The target is 4-carboxymuconolactone decarboxylase.

Target sequence: MTESSTGWTGGQNAFGDFAPGMVHYTDRVLFDEVWEREGLSKRDRSLVTVAALTALGKTDQLAFHLGYARQNGVTDDELKEALLQLAFYAGWPNGMGAMNVLKSIVDREASDRSDQ

Starting binder sequence: DDLEEFLEELSPDEAAELRRLMRRIARNVGGRKPSPEELVREYARLVRAGKLSKKTQRLMRRYVRRKHPKYYNLIIAADVNPDLSPDELFAAMV

Predicted complex (target, then binder):
């Protein structure tokens, strides 16, 4: 995602006309307003979001949100520390699951950088 | 266009492989140039179906990172979670 989240389309692309209320609150409120509020940086909002998704075992959403956290300035080393912490507070299977997702992302990017 | 510019950076074999994938996607969306969202949807469907080699997946990741960076995290998510339907993939952005 570019730096701006104005005009977020994830809800629209997921649901189209099926669930217009869900789409509206996802795209126009959650991403266009809540994520843009000054009281917490996007970096910190990403860490909170990753923590919640880790605790709930939501590996589908973690595949996107770990990448989004990196886009928002959280380093891979910081994510590893965060997921280690969460394994103790949210349960080892949840922490290990999230760490496996992060590893999968990092391994693919390493493969992509290995040249030629 | 974006694809042709990117293809110039690839070896002939890589360019041929990515061009074949992009033609396949274009056919599946009615023969026209797919939007970036349609590109992601068709890619995810092919990954889920087990139709793409690891080499082809790397080429798509490189292309999207370079020319459609807004969708790069979704392409990665599709590769990490290949069982997701296209709708589930876009819902994962929430």
């Amino acid at each position: 995602m570019t730096e701006s989240s104005t005009g977020w389309t994830g809800g629209q692309n997921a649901f189209g006309d099926f669930a217009p209320g869900m789409v509206h609150y996802t795209d126009r409120v959650l991403f266009d307003e809540v994520w843009e509020r000054e009281g917490l940086s996007k970096r910190d909002r990403s860490l909170v979001t990753v923590a919640a998704l880790t605790a709930l075992g939501k590996t589908d959403q973690l595949a996107f949100h770990l990448g989004y956290a990196r886009q928002n300035g959280v380093t891979d080393d910081e994510l590893k520390e965060a997921l280690l912490q969460l394994a103790f507070y949210a349960g080892w299977p949840n922490g290990m699951g999230a760490m496996n997702v992060l590893k999968s992302i990092v391994d693919r990017e390493a493969s992509d950088r290995s040249d030629q | 266009d974006d694809l042709e510019e990117f293809l110039e950076e690839l070896s002939p074999d890589e360019a041929a492989e990515l061009r074949r994938l992009m033609r396949r996607i274009a056919r599946n969306v009615g023969g026209r140039k797919p939007s970036p969202e349609e590109l992601v949807r068709e890619y995810a469907r092919l990954v889920r179906a087990g139709k793409l080699s690891k080499k082809t997946q790397r080429l798509m990741r490189r292309y999207v990172r370079r020319k459609h960076p807004k969708y790069y995290n979704l392409i990665i998510a599709a590769d990490v979670n290949p069982d997701l339907s296209p709708d589930e993939l876009f819902a994962a952005m929430v």

Every structure and every change in binding described here is a computed prediction, not a laboratory measurement.

## Step 1: Positions 61, 76 and 84

R61K+I76M+L84I leaves the binder's predicted hold on the target about as it is in the parent, here the starting design. Binder K61 keeps the salt bridge to target D112 and no longer lies against the like-charged target R108. M76 reaches R108 as well as target I105, while I84 rests on target D60 just as leucine does. These shifts bring no net gain, and the parent stays.

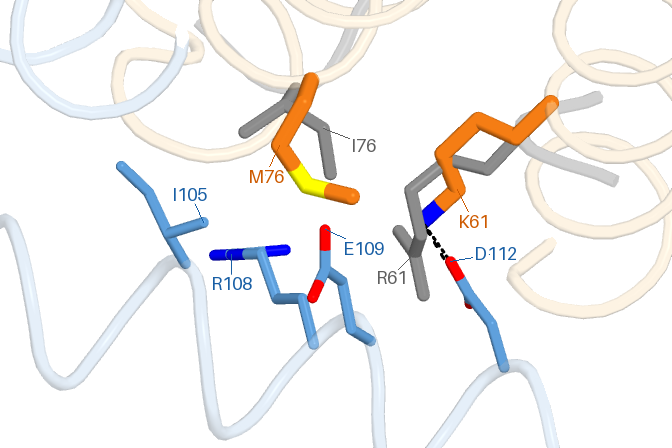
Binder edits I76M and R61K beside target I105, R108, E109 and D112, with old side chains gray, new ones orange and target residues blue. Throughout, dashed lines are the polar contacts of just the one model drawn; the discussion ignores those that don't recur across predictions.

## Step 2: Positions 61 and 77

With R61Y+A77R in the binder, predicted affinity falls far below the parent's. The variant cannot be placed reliably on the target, so only the old contacts offer clues. Tyrosine cannot replace the salt bridge from binder R61 to target D112, and a long, charged arginine may not fit where the small A77 meets target A63. Either could be responsible, and neither is kept.

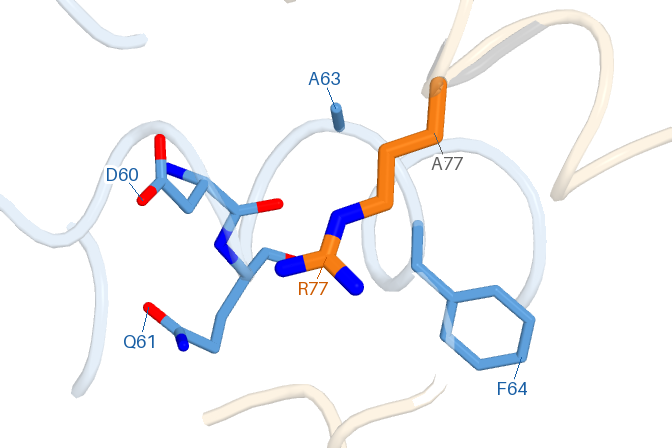
Binder edit A77R near target D60, Q61, A63 and F64, with the variant laid onto the parent's pose.

## Step 3: Positions 62 and 80

As long as R62S+V80T is included, the binder is expected to underperform the parent badly. Again, no dependable binding arrangement emerges. In the parent, R62 only grazes target D112, whereas V80 nestles against target A63, S104 and R108. Threonine has valine's shape but swaps a methyl for a hydroxyl, which is costly to bury without a partner. That is a plausible cause, though R62S may contribute. Both are dropped.

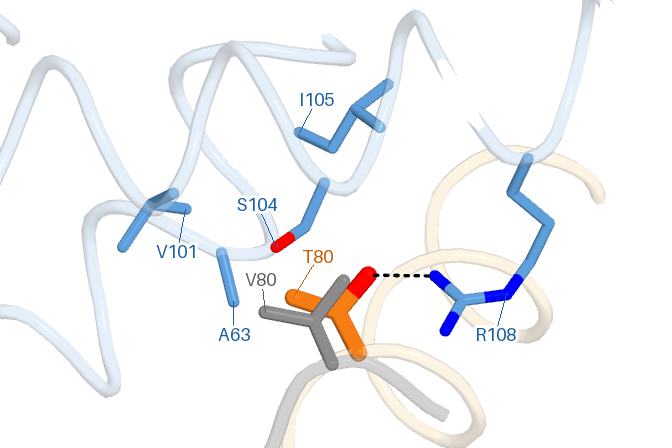
Binder edit V80T among target A63, V101, S104, I105 and R108.

## Step 4: Positions 93 and 94

The binder with M93A+V94I is a stronger predicted hit than the parent. Shortening binder residue 93 gives up target W8 and G10 but keeps F64. At the binder's C-terminus, I94 retains valine's contact with target T26 and its backbone hydrogen bond to H65, and adds contacts with G10 and F31. The extra carbon may fill this partly aromatic site better, although the two edits cannot be credited separately. This variant becomes the parent.

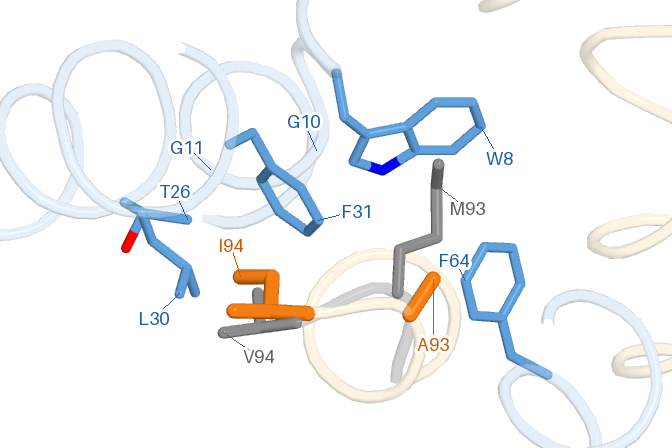
Binder edits V94I and M93A near target W8, G10, T26, F31 and F64.

## Step 5: Positions 73 and 94

N73G+I94V leaves the modelled hold on the target much looser than the parent's. Binder N73, in helix 5, lies against target F64 and G67 and hydrogen-bonds to Q71. Glycine loses nearly all of this and also tends to destabilize helices. Meanwhile, returning to V94 surrenders target G10 and F31. Both losses may matter, and the parent stands.

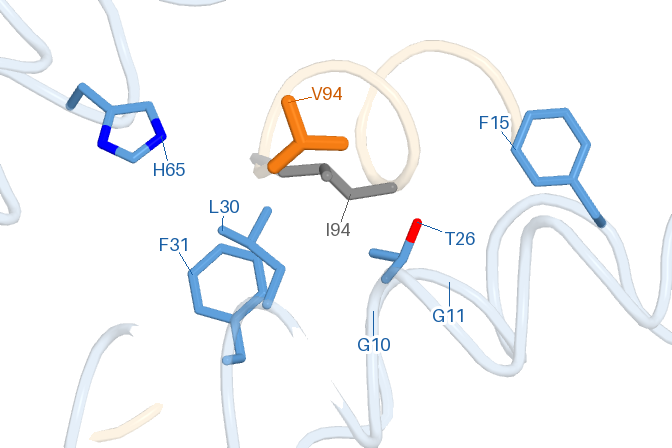
Binder edit I94V near target G10, T26, F31 and H65.

## Step 6: Positions 79 and 94

When D79S+I94Y goes into the binder, predicted affinity drops steeply relative to the parent. Binder S79 keeps the backbone hydrogen bond to target R108 but loses the other contact with it, along with aspartate's complementary charge. Y94 still meets target T26 and F31, yet loses G10 and the backbone hydrogen bond to H65. The large ring may displace the end of the binder, though its effect is not isolated. The pair is discarded.

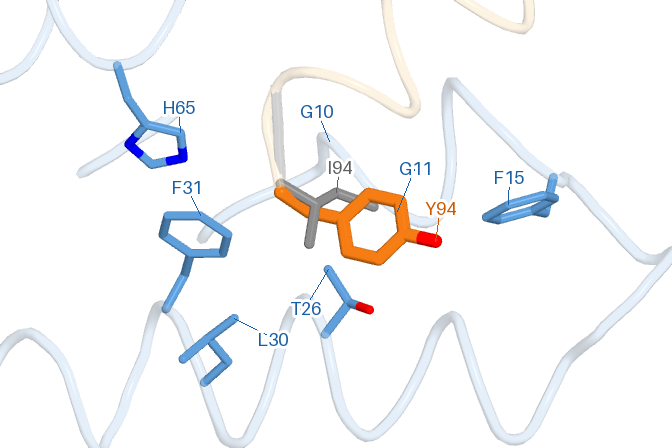
Binder edit I94Y near target G10, T26, F31 and H65.

## Step 7: Positions 91 and 93

A binder carrying A91L+A93K is expected to trail the parent by a wide margin. Both new side chains touch more of the target: L91 presses against A14 and F15, and K93 extends beyond F64 to W8 and G10. However, binder V80, N81 and A92 lose contacts with target A63, D60 and Q61, respectively. The added bulk may shift the binder, and lysine brings a charge into aromatic surroundings. Neither edit goes forward.

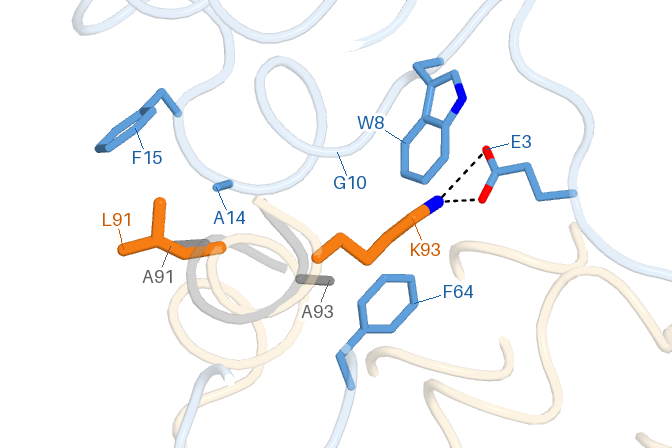
Binder edits A93K and A91L near target W8, G10, A14, F15 and F64.

## Step 8: Positions 62 and 93

The variant with R62N+A93F is a far weaker predicted hit than the parent. Binder residue 62 only brushes target D112 before and after. F93 adds target W8, G10 and F31 and a backbone hydrogen bond to H65, but binder N81 and A92 lose target D60. The rigid ring may be accommodated at the expense of nearby contacts. Still, R62 is also replaced in step 3, so its charge could matter more than its contacts suggest. The parent is retained.

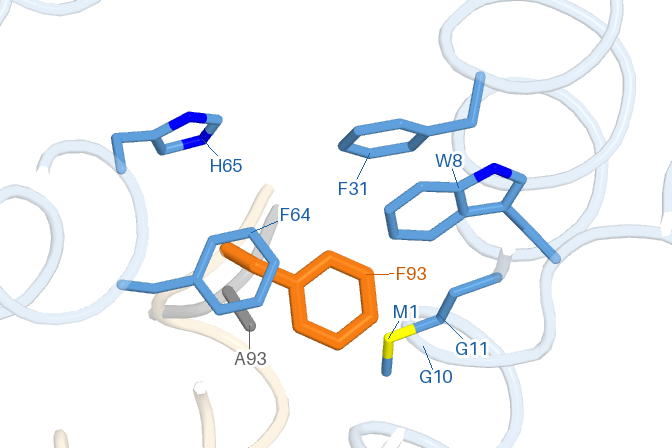
Binder edit A93F near target W8, G10, F31, F64 and H65.

## Step 9: Position 76

I76M makes the predicted hold on the target tighter than the parent's. Binder I76 touches only target I105, whereas the longer, flexible methionine also lies along R108 and E109. Even charged residues have nonpolar stems, and covering them probably outweighs the contacts that binder R58 and D79 lose with target D115 and R108. The same edit shows no gain in step 1, where its companions or the different parent may mask it. I76M is carried forward.

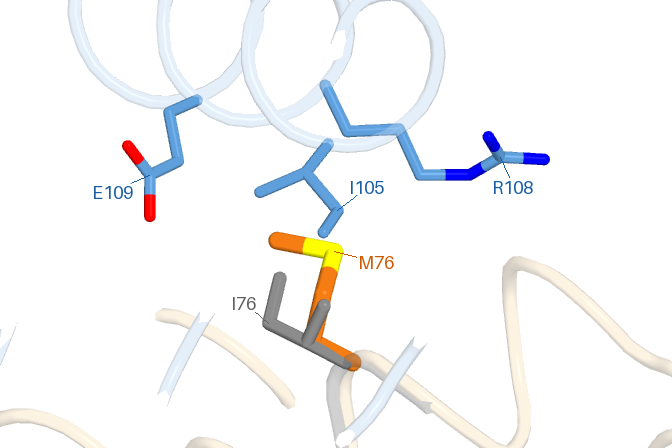
Binder edit I76M against target I105, R108 and E109.

## Step 10: Positions 72, 80 and 81

Putting Y72E+V80K+N81S into the binder sends predicted affinity far below the parent's. No trustworthy complex is obtained. In the parent, Y72 hydrogen-bonds to target E109, which a glutamate would tend to repel. Lysine at 80 would put a long, positive side chain into valine's niche beside target R108. N81S replaces a residue that hydrogen-bonds to the backbone of target D60. The blame cannot be divided, and the variant is set aside.

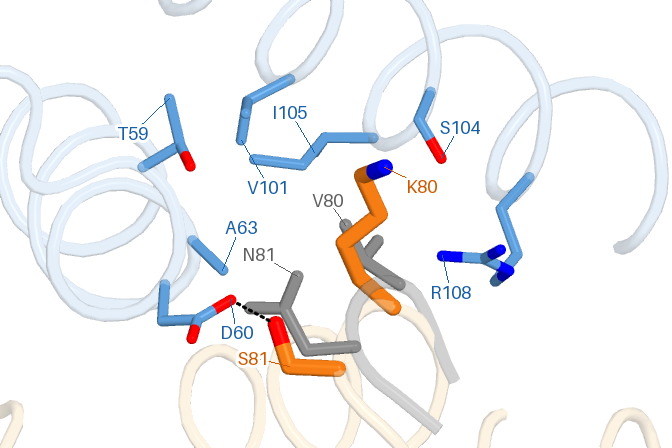
Binder edits V80K and N81S near target D60, A63, S104 and R108.

## Step 11: Position 90

With F90Y included, the binder is expected to track the parent closely. Either ring lies against target N13 and A14, and the added hydroxyl makes no new hydrogen bond. The shared ring seems to do the work, and the parent is unchanged.

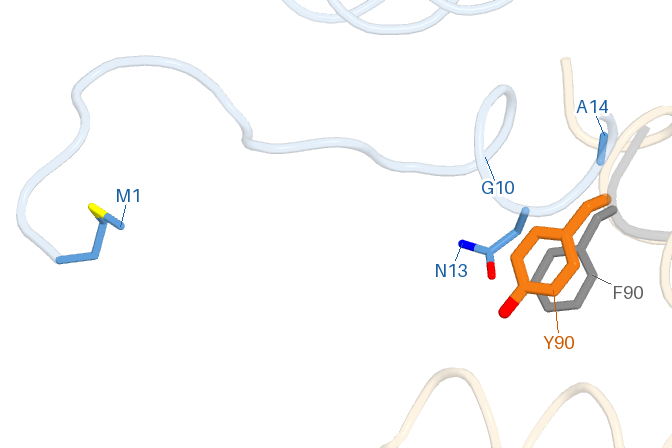
Binder edit F90Y near target M1, G10, N13 and A14.

## Step 12: Position 87

The binder with D87S is a predicted hit comparable to the parent. Aspartate and serine both merely skim target N13 and A14, so the negative charge appears dispensable. Binder R62 loses contact with target D112 at no evident cost. The edit is not adopted.

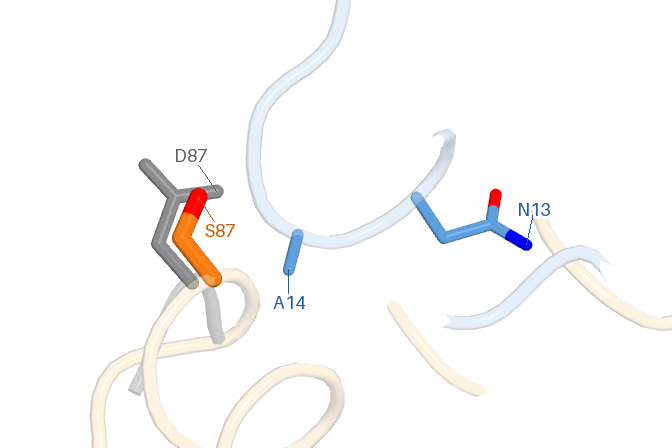
Binder edit D87S beside target N13 and A14.

## Step 13: Position 58

R58Q leaves the computed hold on the target about level with the parent's. Binder R58 rests against target S111 and D112, while glutamine hydrogen-bonds to S111, D112 and D115. Those bonds may only offset the loss of a positive charge beside an acidic patch. The parent stays.

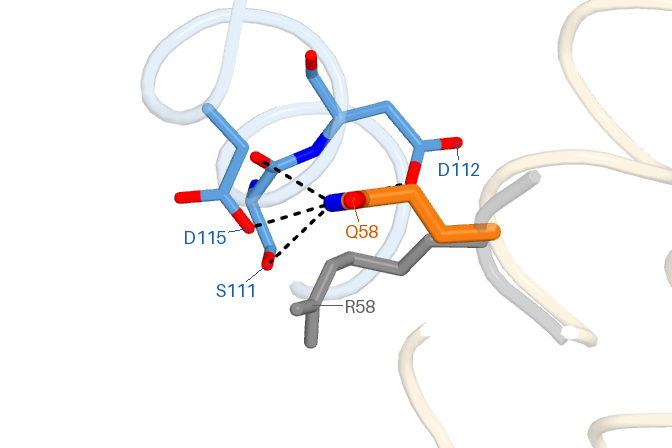
Binder edit R58Q beside target S111, D112 and D115.

## Step 14: Position 94

When I94R enters the binder, predicted affinity falls below the parent's. Arginine keeps target F31 and the backbone hydrogen bond to H65, gains W8 and forms a salt bridge with D27, but leaves T26. This single edit suggests that a compact hydrophobic fit is worth more here than an ion pair, which must compete with water. I94 remains.

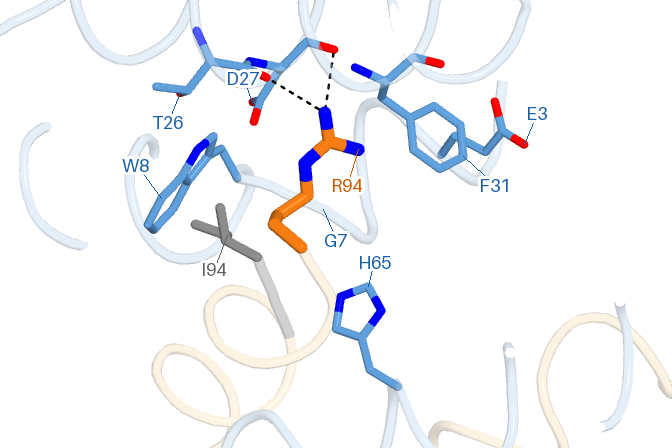
Binder edit I94R near target W8, T26, D27, F31 and H65.

## Step 15: Positions 25 and 90

Carrying I25L+F90Y, the binder is expected to keep pace with the parent. Binder residue 25, in helix 2, has no lasting contact with the target in either form, and Y90 again takes phenylalanine's place against target N13 and A14. Both swaps are conservative, and neither is taken up.

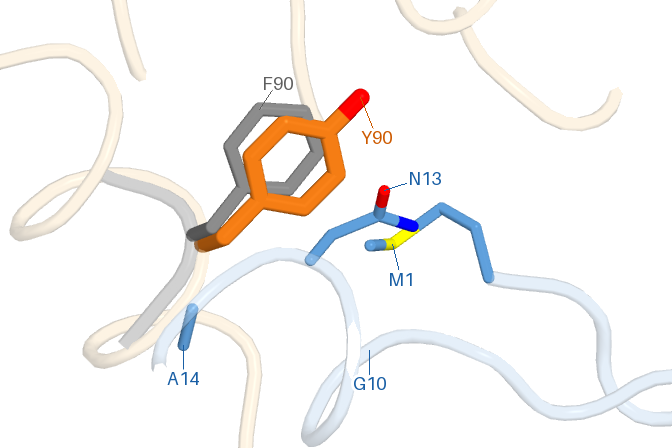
Binder edit F90Y near target M1, G10, N13 and A14.

## Step 16: Positions 41, 87 and 93

The variant with R41K+D87A+A93M is a similar hit to the parent in the prediction. Binder K41 hydrogen-bonds to target N13, whose backbone R41 engages, and A87 settles against target A14. M93 reaches target W8, G10 and F31, while binder N81 and A92 lose target D60. These contacts resemble those of F93 in step 8, so they do not explain the different outcomes. Methionine's flexibility or the accompanying edits may be the reason. The parent is kept.

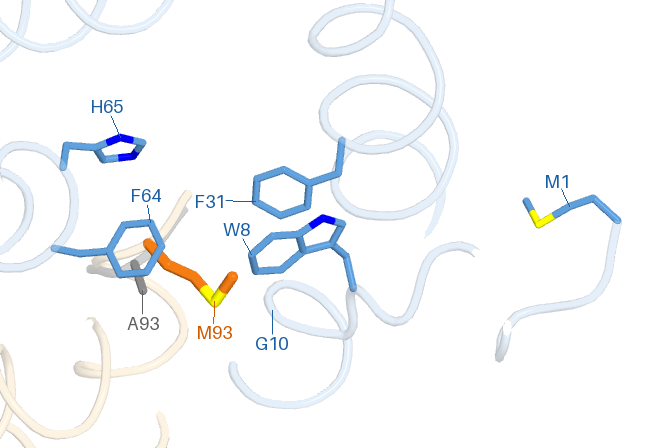
Binder edit A93M near target W8, G10, F31, F64 and H65.

## Step 17: Positions 87 and 90

D87S+F90Y leaves the predicted hold on the target essentially that of the parent. Binder S87 makes only a glancing contact with target A14, and Y90 preserves the ring's contacts with N13 and A14. These edits are neutral together as they are apart, and the parent does not change.

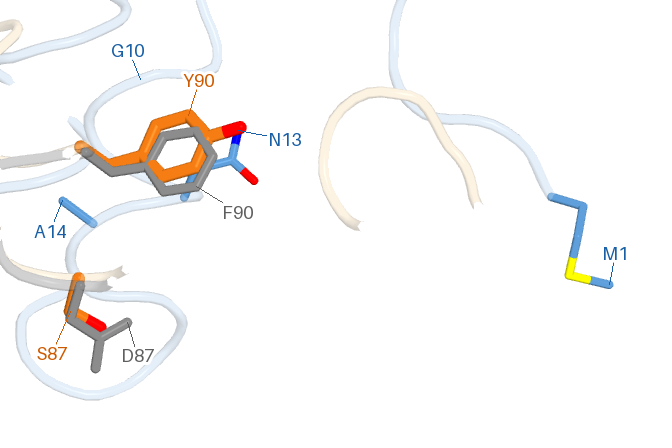
Binder edits F90Y and D87S near target M1, G10, N13 and A14.

## Step 18: Positions 58, 81 and 90

With R58Q+N81S+F90Y in the binder, predicted affinity rises above the parent's. Q58 again hydrogen-bonds to target S111, D112 and D115, and binder K55 gains a salt bridge to D115. S81 hydrogen-bonds to target D60 itself, where N81 engages its backbone, and Y90 adds target M1 to N13 and A14. R58Q and F90Y are each neutral alone, which points to N81S or to the combination, but N81S is never tested by itself. All three edits are kept.

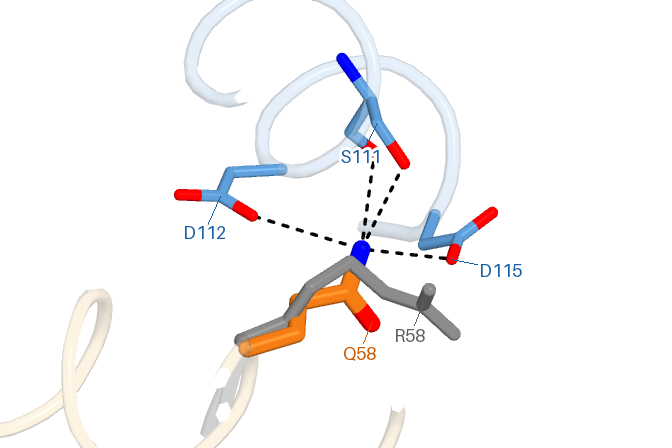
Binder edit R58Q beside target S111, D112 and D115.

## The resulting design

The best design overall comes from step 18 and carries R58Q+I76M+N81S+F90Y+M93A+V94I. It is predicted to bind far better than the starting design, with a confidently modelled interface.

Final binder sequence: DDLEEFLEELSPDEAAELRRLMRRIARNVGGRKPSPEELVREYARLVRAGKLSKKTQQLMRRYVRRKHPKYYNLIMAADVSPDLSPDELYAAAI

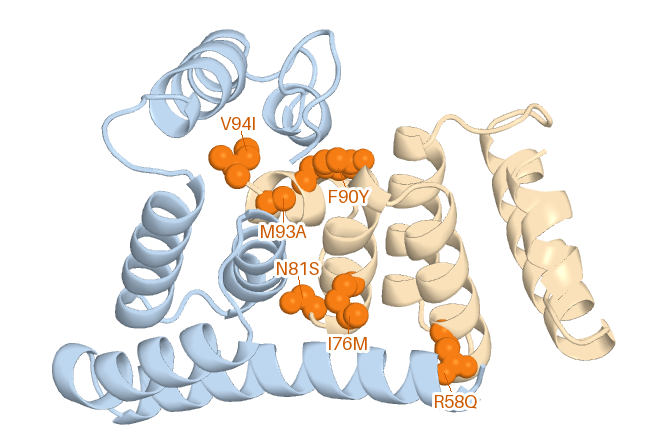
The whole final complex, with the target pale blue, the binder pale orange and side chains that differ from the start as orange spheres.

The predictions favor well-fitted nonpolar side chains on binder helix 5 and at the C-terminus. The clearest cases are methionine at 76, lying across target I105, R108 and E109, and isoleucine at 94, against target T26 and F31 with its backbone bonded to H65. Small A77 and V80 suit the surface around target A63. Position 90 takes either phenylalanine or tyrosine against target N13 and A14, and 93 accepts alanine or methionine beside target F64.

Around these, the favored design supplies polar partners: N73 for target Q71, Y72 for E109, S81 for D60, and K55, Q58 and R61 for the acidic patch at target D112 and D115. Binder position 87 is permissive.

The predictions argue against arginine at 94. On the less certain evidence of combined edits, they also discourage polar or charged residues at 77 and 80, glutamate at 72, glycine at 73, leucine at 91, lysine or phenylalanine at 93, tyrosine at 94, and removing the charges at 61, 62 and 79. A side chain that touches more of this target is not necessarily favored, especially when neighboring contacts are lost.